# Mutating a nanobody against an Acinetobacter GGDEF domain protein

Target, a GGDEF domain-containing protein from Acinetobacter (possibly one domain of it): MLNIFKNNQFRHNSALIFIDNNKFKAINDHYGHLAGDAVLREMANRLMQSVRQEDFISRLGGDEFAIILHTIHHSDHLQTIAEGLLASCDEPLDFNGQLIHFSFSLGIAFSQFADNPDDLVMQADQAMYKA

Starting nanobody (VHH): QVQLQESGGGLVQAGGSLRLSCAASGNTFSNNPMGWYRQAPGKEREFVAAIYWGGTAAYADSVKGRFTISRDNAKNTVYLQMNSLKPEDTAVYYCASGWGQYWGQGTQVTVSS

Numbering is sequential along each chain, with no antibody scheme. All structures and outcomes here were computed rather than measured, each effect coming from a comparison of modelled interfaces.

The site covered two helical stretches of the target, around Gln49 and from His77 to Ser88, plus the loop from Val51 to Glu54. The binder's CDR1 met target Gln53, CDR2 lay over target Met48 to Ser50 and Ser88, and CDR3 reached target Arg52, Glu54 and the His77 helix. Each variant was built from the best design so far, called the working design.

## 1. Asn27→Leu/Gly55→Tyr

With Asn27→Leu/Gly55→Tyr in the binder, predicted affinity fell. Asn27 in CDR1 had grazed target Gln53, and leucine made no lasting contact. In CDR2, Tyr55 only brushed target Gln49, as glycine had, so neither larger hydrophobic group found a surface to cover. Binder Thr28 and Trp53 gained hydrogen bonds to target Gln53 and the Val51 backbone, so the contacts don't explain the drop.

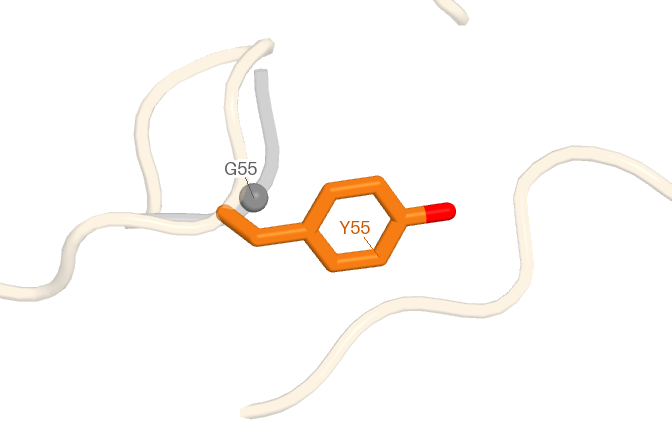
Gly55→Tyr, with the old residue gray and the new one orange; target residues, blue in these close-ups, are too distant to appear here. Throughout, dashed lines are the polar contacts of just the one model drawn; the text goes by what most predictions agree on, which may be fewer bonds.

## 2. Pro33→Gln/Tyr52→Leu

The Pro33→Gln/Tyr52→Leu variant, built from the starting design, was predicted to be a far weaker binder. It had no reliable docked position. Tyr52 in CDR2 had rested against target Gln49, Ser50 and Ser88 and hydrogen bonded to the backbone of Gly84 and Ser88. Leucine lacks both the ring and the hydroxyl, a plausible cause, though losing the rigid CDR1 proline near target Ser50 to Arg52 may also have mattered.

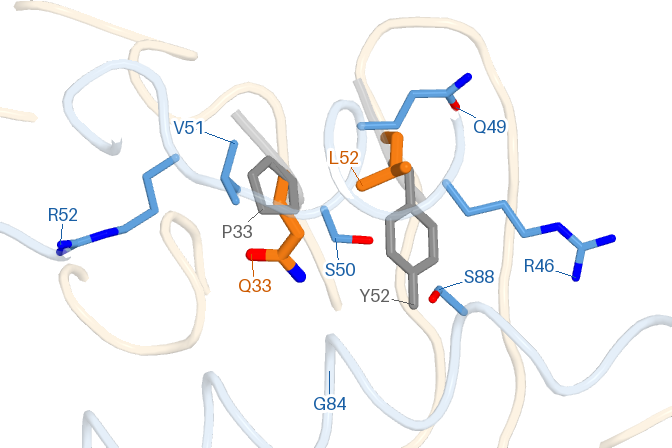
Pro33→Gln/Tyr52→Leu laid onto the earlier pose, with target Gln49, Ser50, Arg52, Gly84 and Ser88 among the residues drawn.

## 3. Tyr59→Pro/Gly98→Ser

Tyr59→Pro/Gly98→Ser was expected to bind much more weakly than the working design. No dependable complex emerged. Tyr59 had only skimmed target Asp90, while the backbone of Gly98 in CDR3 had hydrogen bonded to target His77. Proline could have distorted the strand leaving CDR2, or serine could have disturbed CDR3.

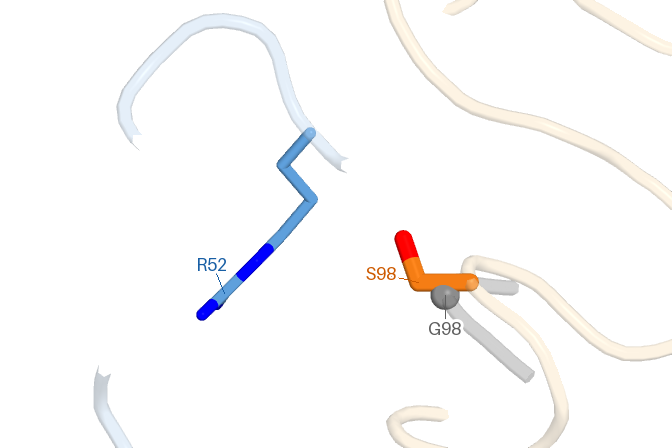
Gly98→Ser beside target Arg52.

## 4. Gly54→Thr/Gly98→Arg

The Gly54→Thr/Gly98→Arg variant showed far poorer predicted binding. Its placement was uncertain. Gly54 in CDR2 had lain at the edge of target Gln49, and Gly98 had bonded to target His77. Glycine allows backbone angles that other residues resist, so either loop may have been strained.

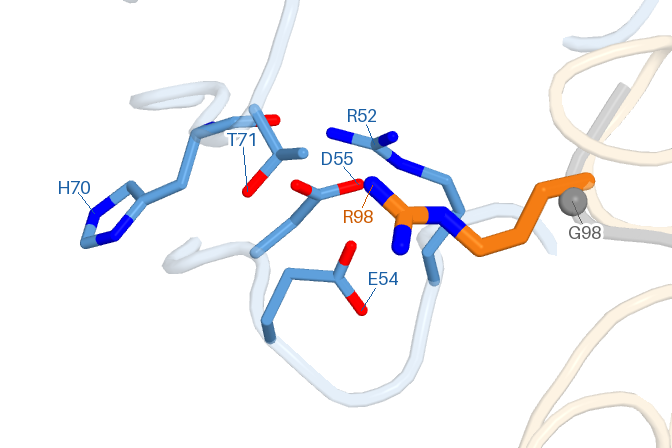
Gly98→Arg laid onto the earlier pose, near target Arg52, Glu54, Asp55, His70 and Thr71.

## 5. Gly54→Asn

In the modelled complex, Gly54→Asn bound much less favorably than the working design. This mutation alone left the binder without a credible pose. Glycine's faint contact with target Gln49 seemed too small to explain that, which pointed to loop shape or crowding in this version of CDR2.

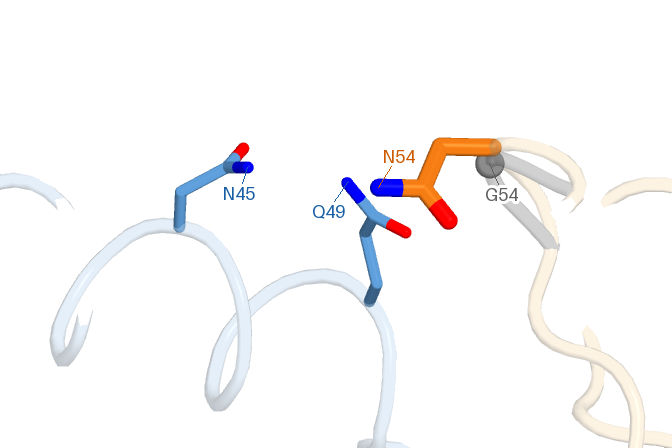
Gly54→Asn laid onto the earlier pose, near target Asn45 and Gln49.

## 6. Asn32→Leu/Gly54→Leu

Putting Asn32→Leu/Gly54→Leu into the binder lowered predicted affinity sharply. The binder found no convincing position. Asn32 in CDR1 had hydrogen bonded to the backbone of target Gln53, which a leucine side chain cannot do. The other leucine added bulk beside target Gln49, and either could have been responsible.

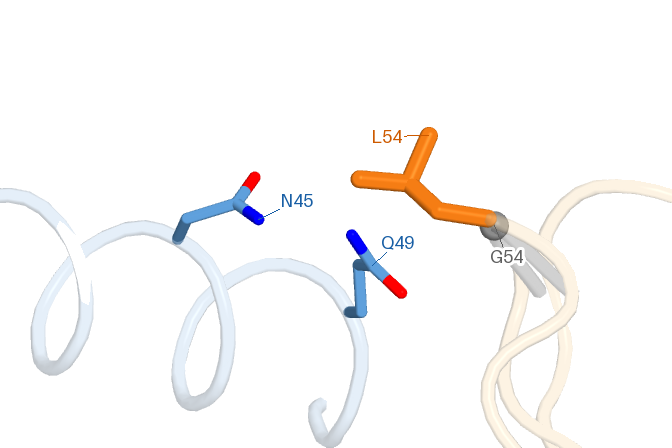
Gly54→Leu laid onto the earlier pose, near target Asn45 and Gln49.

## 7. Tyr52→Phe/Tyr59→Gln

Built from the same working design, Tyr52→Phe/Tyr59→Gln was the weaker binder in the prediction. Phe52 still lay against target Gln49 and Ser88, but lost the Ser50 contact and both hydrogen bonds to the target backbone. Neighboring Trp53 lost its bond to target Met48 and its packing on Gln49, although binder Pro33 settled against target Ser50. Gln59 stayed as marginal as tyrosine had been, making the missing hydroxyl at 52 the likelier cause.

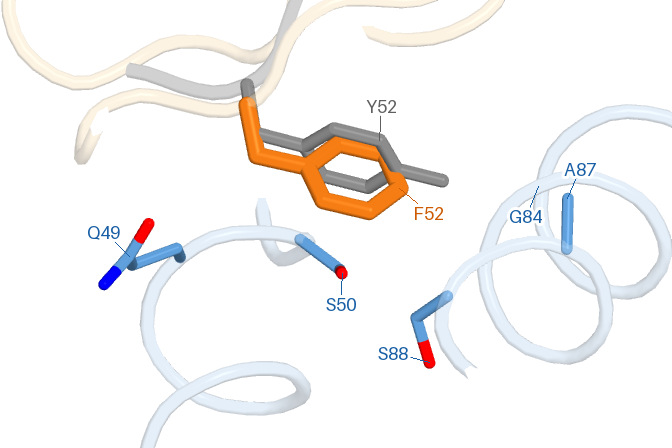
Tyr52→Phe among target Gln49, Ser50, Gly84, Ala87 and Ser88.

## 8. Tyr52→Leu/Gly100→Arg

Tyr52→Leu/Gly100→Arg was computed to bind far more weakly than the working design. As with the earlier Leu52 variant, no trustworthy pose remained. That fitted a need for tyrosine's ring and hydroxyl, but a long, charged arginine had also replaced a CDR3 glycine just touching target His77.

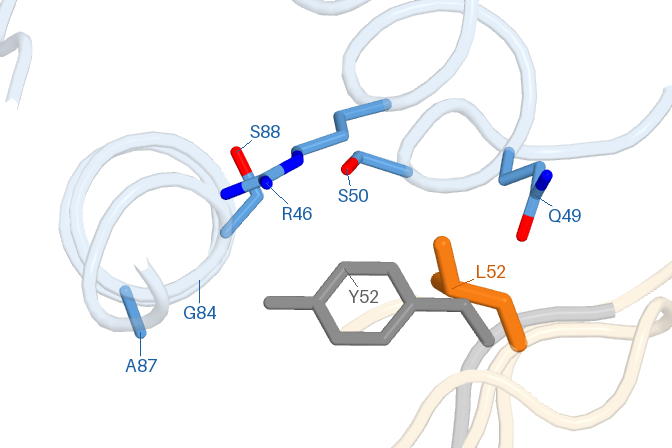
Tyr52→Leu laid onto the earlier pose, with target Gln49, Ser50, Gly84 and Ser88 among the residues drawn.

## 9. Trp99→Leu

The Trp99→Leu variant showed poorer predicted binding. The CDR3 tryptophan had covered target Thr80, Ile81 and Gly84 and hydrogen bonded to the Ser50 backbone. Leucine packed only on Gly84, with a backbone bond to Ile81. Binder Asn32, Gly98 and Gln101 each lost a hydrogen bond, and new CDR1 packing on target Ser50 and Arg52 did not compensate. The indole probably suited this spot by offering both a broad face and an NH donor.

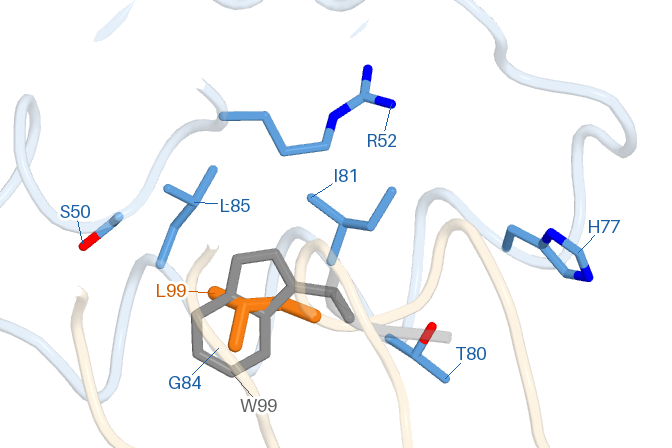
Trp99→Leu, with target Ser50, Thr80, Ile81 and Gly84 among the surrounding residues.

## 10. Asn32→Tyr/Gly100→Asp

In simulations, Asn32→Tyr/Gly100→Asp bound far less favorably than the working design. It could not be docked with confidence. A bulky ring replaced the small amide bonded to the backbone of target Gln53, and a charge arrived near target His77. This pair alone could not separate the two effects.

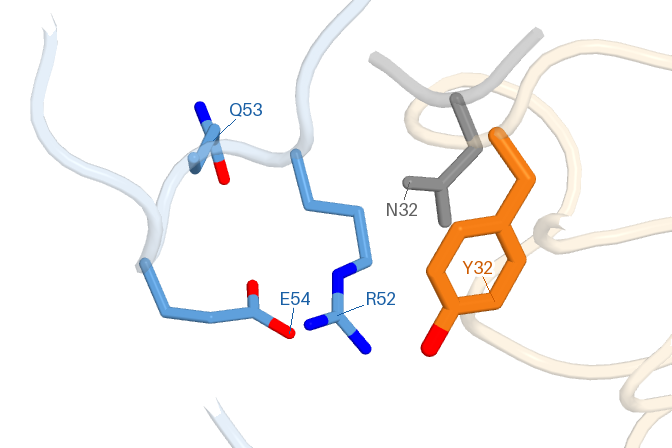
Asn32→Tyr beside target Arg52, Gln53 and Glu54.

## 11. Gly100→Asp

With only Gly100→Asp in the binder, predicted affinity dropped steeply. The pose was again unreliable, so aspartate could account for the previous result without Tyr32. Gly100 had scarcely met target His77, and variants with either charge here had fared badly, suggesting that CDR3 needed glycine's flexibility or small size.

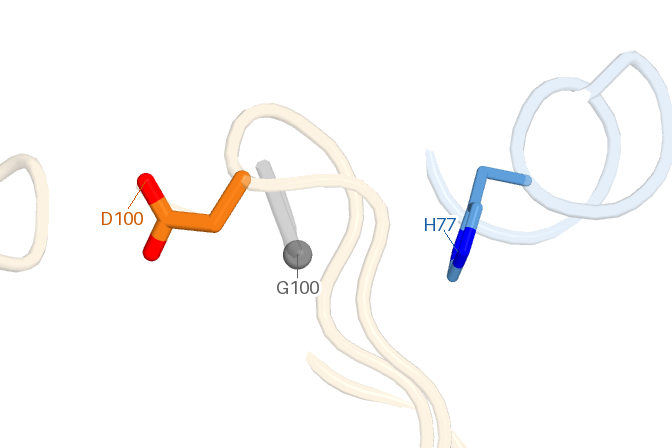
Gly100→Asp beside target His77.

## 12. Thr56→Arg

The Thr56→Arg variant, made from the still unchanged starting design, was predicted to be the stronger binder. Threonine in CDR2 had hardly reached target Gln49. Arginine extended to a salt bridge with target Glu91 and packed along target Arg46. The new contacts apparently outweighed any repulsion between the two arginines. This became the working design.

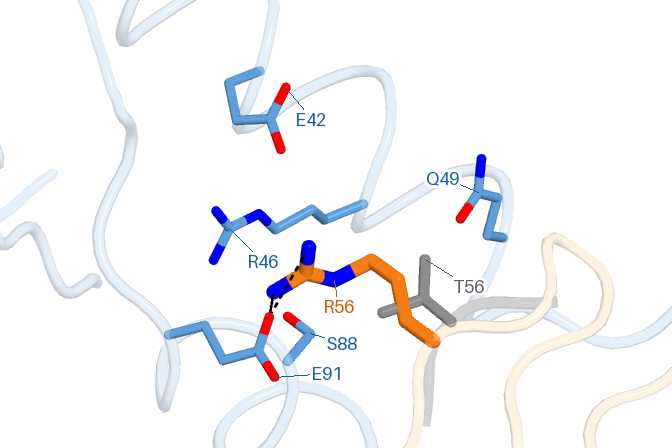
Thr56→Arg among target Glu42, Arg46, Gln49, Ser88 and Glu91.

## 13. Gly54→Asn

Evaluated with Arg56 present, Gly54→Asn was expected to bind much more weakly than the working design. Once more there was no dependable pose. The nearby salt bridge was evidently not enough to accommodate asparagine in place of the glycine beside target Gln49.

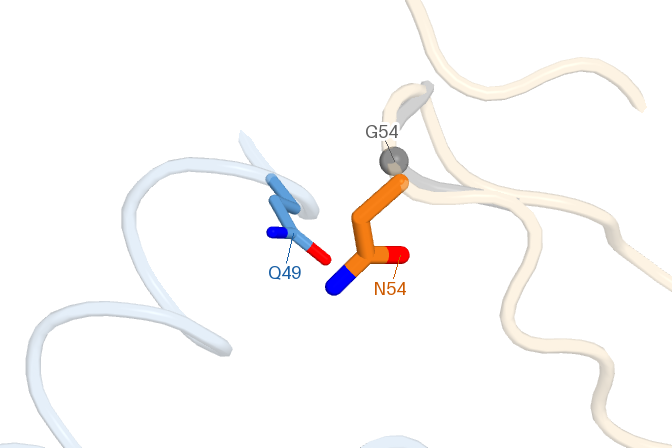
Gly54→Asn laid onto the earlier pose, beside target Gln49.

## 14. Trp53→Lys/Gln101→Asp

The Trp53→Lys/Gln101→Asp variant showed better predicted binding. Lys53 gave up tryptophan's packing on target Met48, but kept the bond to its backbone and the packing on Gln49. It added hydrogen bonds to the backbone of target Val51 and Gln49. A flexible chain ending in an amine is well suited to exposed carbonyls.

In CDR3, Gln101 had bonded to target Glu54 and His77. Asp101 instead formed a salt bridge with target Arg52 and a hydrogen bond to His73, despite the like charge of Glu54 nearby. Binder Thr28 also came to rest on target Gln53. Neither mutation could be credited alone, and both joined Arg56 in the working design.

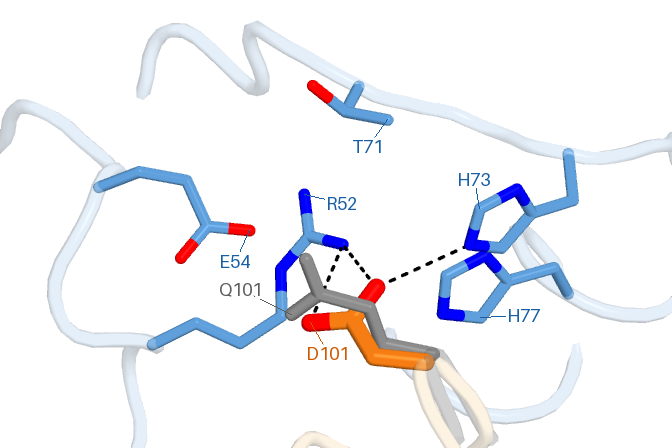
Gln101→Asp among target Arg52, Glu54, Thr71, His73 and His77.

## 15. Asn32→Lys/Arg56→Tyr

In the model, Asn32→Lys/Arg56→Tyr bound much less favorably than the working design. No convincing complex formed. Arg56 had by then been pairing with both target Glu42 and Glu91, salt bridges that tyrosine cannot make. Lys32 replaced the asparagine bonded to target Gln53 and may also have been repelled by target Arg52.

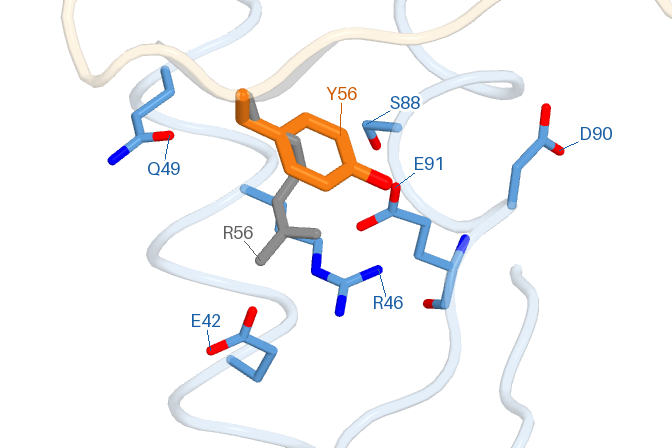
Arg56→Tyr laid onto the earlier pose, with target Glu42, Arg46 and Glu91 among the residues drawn.

## 16. Asn32→Glu/Gly54→Asn

When Asn32→Glu/Gly54→Asn went into the binder, predicted affinity rose. Glu32 kept the bond to the backbone of target Gln53 and added packing on target Arg52, a compatible neighbor for an acid, though no salt bridge appeared. Asn54 packed on target Gln49 and bonded to it through its own backbone. Binder Thr28 lost its packing on target Gln53, and Asp101 its bond to target His73.

Asn54 had twice been very costly next to Trp53. Perhaps Lys53 made room for it, but Asp101 and Glu32 also differed, so the cause stayed open. Both mutations were carried forward.

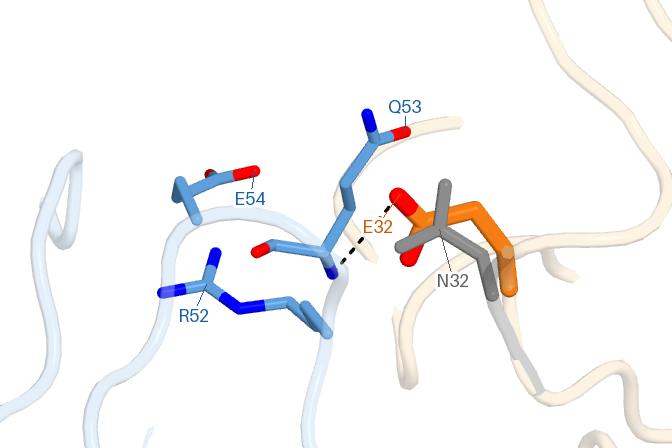
Asn32→Glu beside target Arg52, Gln53 and Glu54.

## 17. Asn31→Gly

Built from that new working design, Asn31→Gly was predicted to be neither stronger nor weaker. Asn31 in CDR1 had leaned on target Gln53, which glycine only grazed, so that packing probably contributed little. The working design kept asparagine.

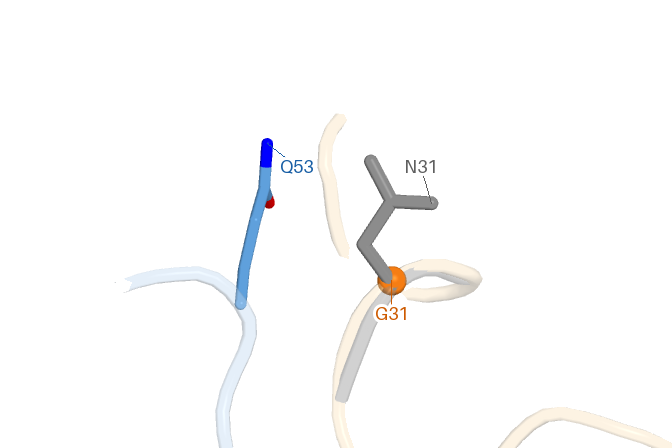
Asn31→Gly beside target Gln53.

## 18. Asn54→Gln/Ala58→Asn

Asn54→Gln/Ala58→Asn was computed to bind far more weakly than the working design. Gln54 still packed on target Gln49 but lost the hydrogen bond. Ala58 in CDR2 had sat against target Ala87, and the larger, polar asparagine only brushed it and Asp90. Binder Tyr52 lost its bond to target Ser88, and framework Lys64 its salt bridge with target Asp90, although Asp101 regained target His73. Either mutation might have nudged this side of the binder off the helix.

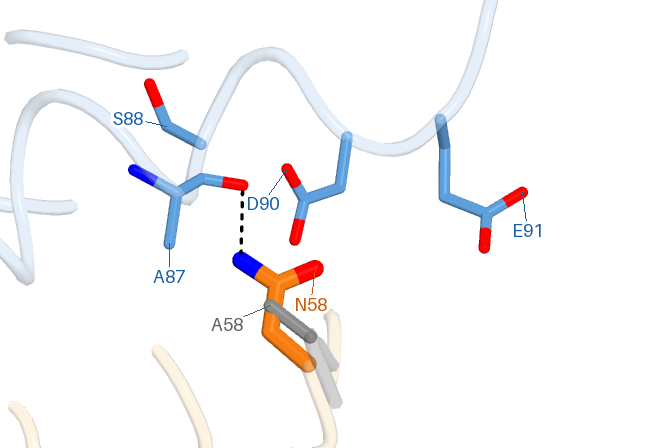
Ala58→Asn near target Ala87, Ser88, Asp90 and Glu91.

## What this target wants

The best design was variant 16, carrying Asn32→Glu/Trp53→Lys/Gly54→Asn/Thr56→Arg/Gln101→Asp. It had a confidently modelled interface and was predicted to bind far better than the start.

Final sequence: QVQLQESGGGLVQAGGSLRLSCAASGNTFSNEPMGWYRQAPGKEREFVAAIYKNGRAAYADSVKGRFTISRDNAKNTVYLQMNSLKPEDTAVYYCASGWGDYWGQGTQVTVSS

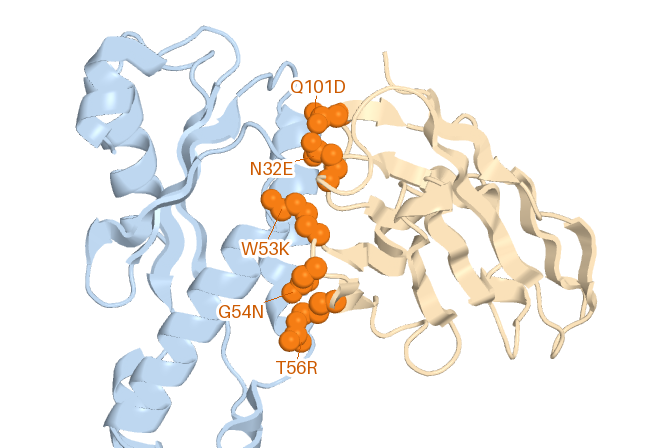
The final complex, with the target pale blue, the binder pale orange and the mutated side chains as orange spheres.

The predictions favored two aromatic anchors in the binder, each also bonding to target backbone: Tyr52 between target Gln49 and Ser88, and Trp99 over target Thr80, Ile81 and Gly84. Around them they favored polar and charged side chains. Arg56, reaching target Glu91, was the only gain isolated by a single mutation. Lys53 against the backbone from target Met48 to Val51 helped as a pair with Asp101 at target Arg52. So did Glu32 at target Arg52 and Gln53 with Asn54 at target Gln49.

The predictions argued against shrinking either anchor or dropping the Tyr52 hydroxyl. They favored keeping binder Gly100 and, on evidence from paired mutations only, Gly98 and a small residue at 58. Binder position 31 tolerated losing its side chain. Position 54 depended on context: asparagine was favored only in a binder that also had Glu32, Lys53 and Asp101, so avoid transferring it alone.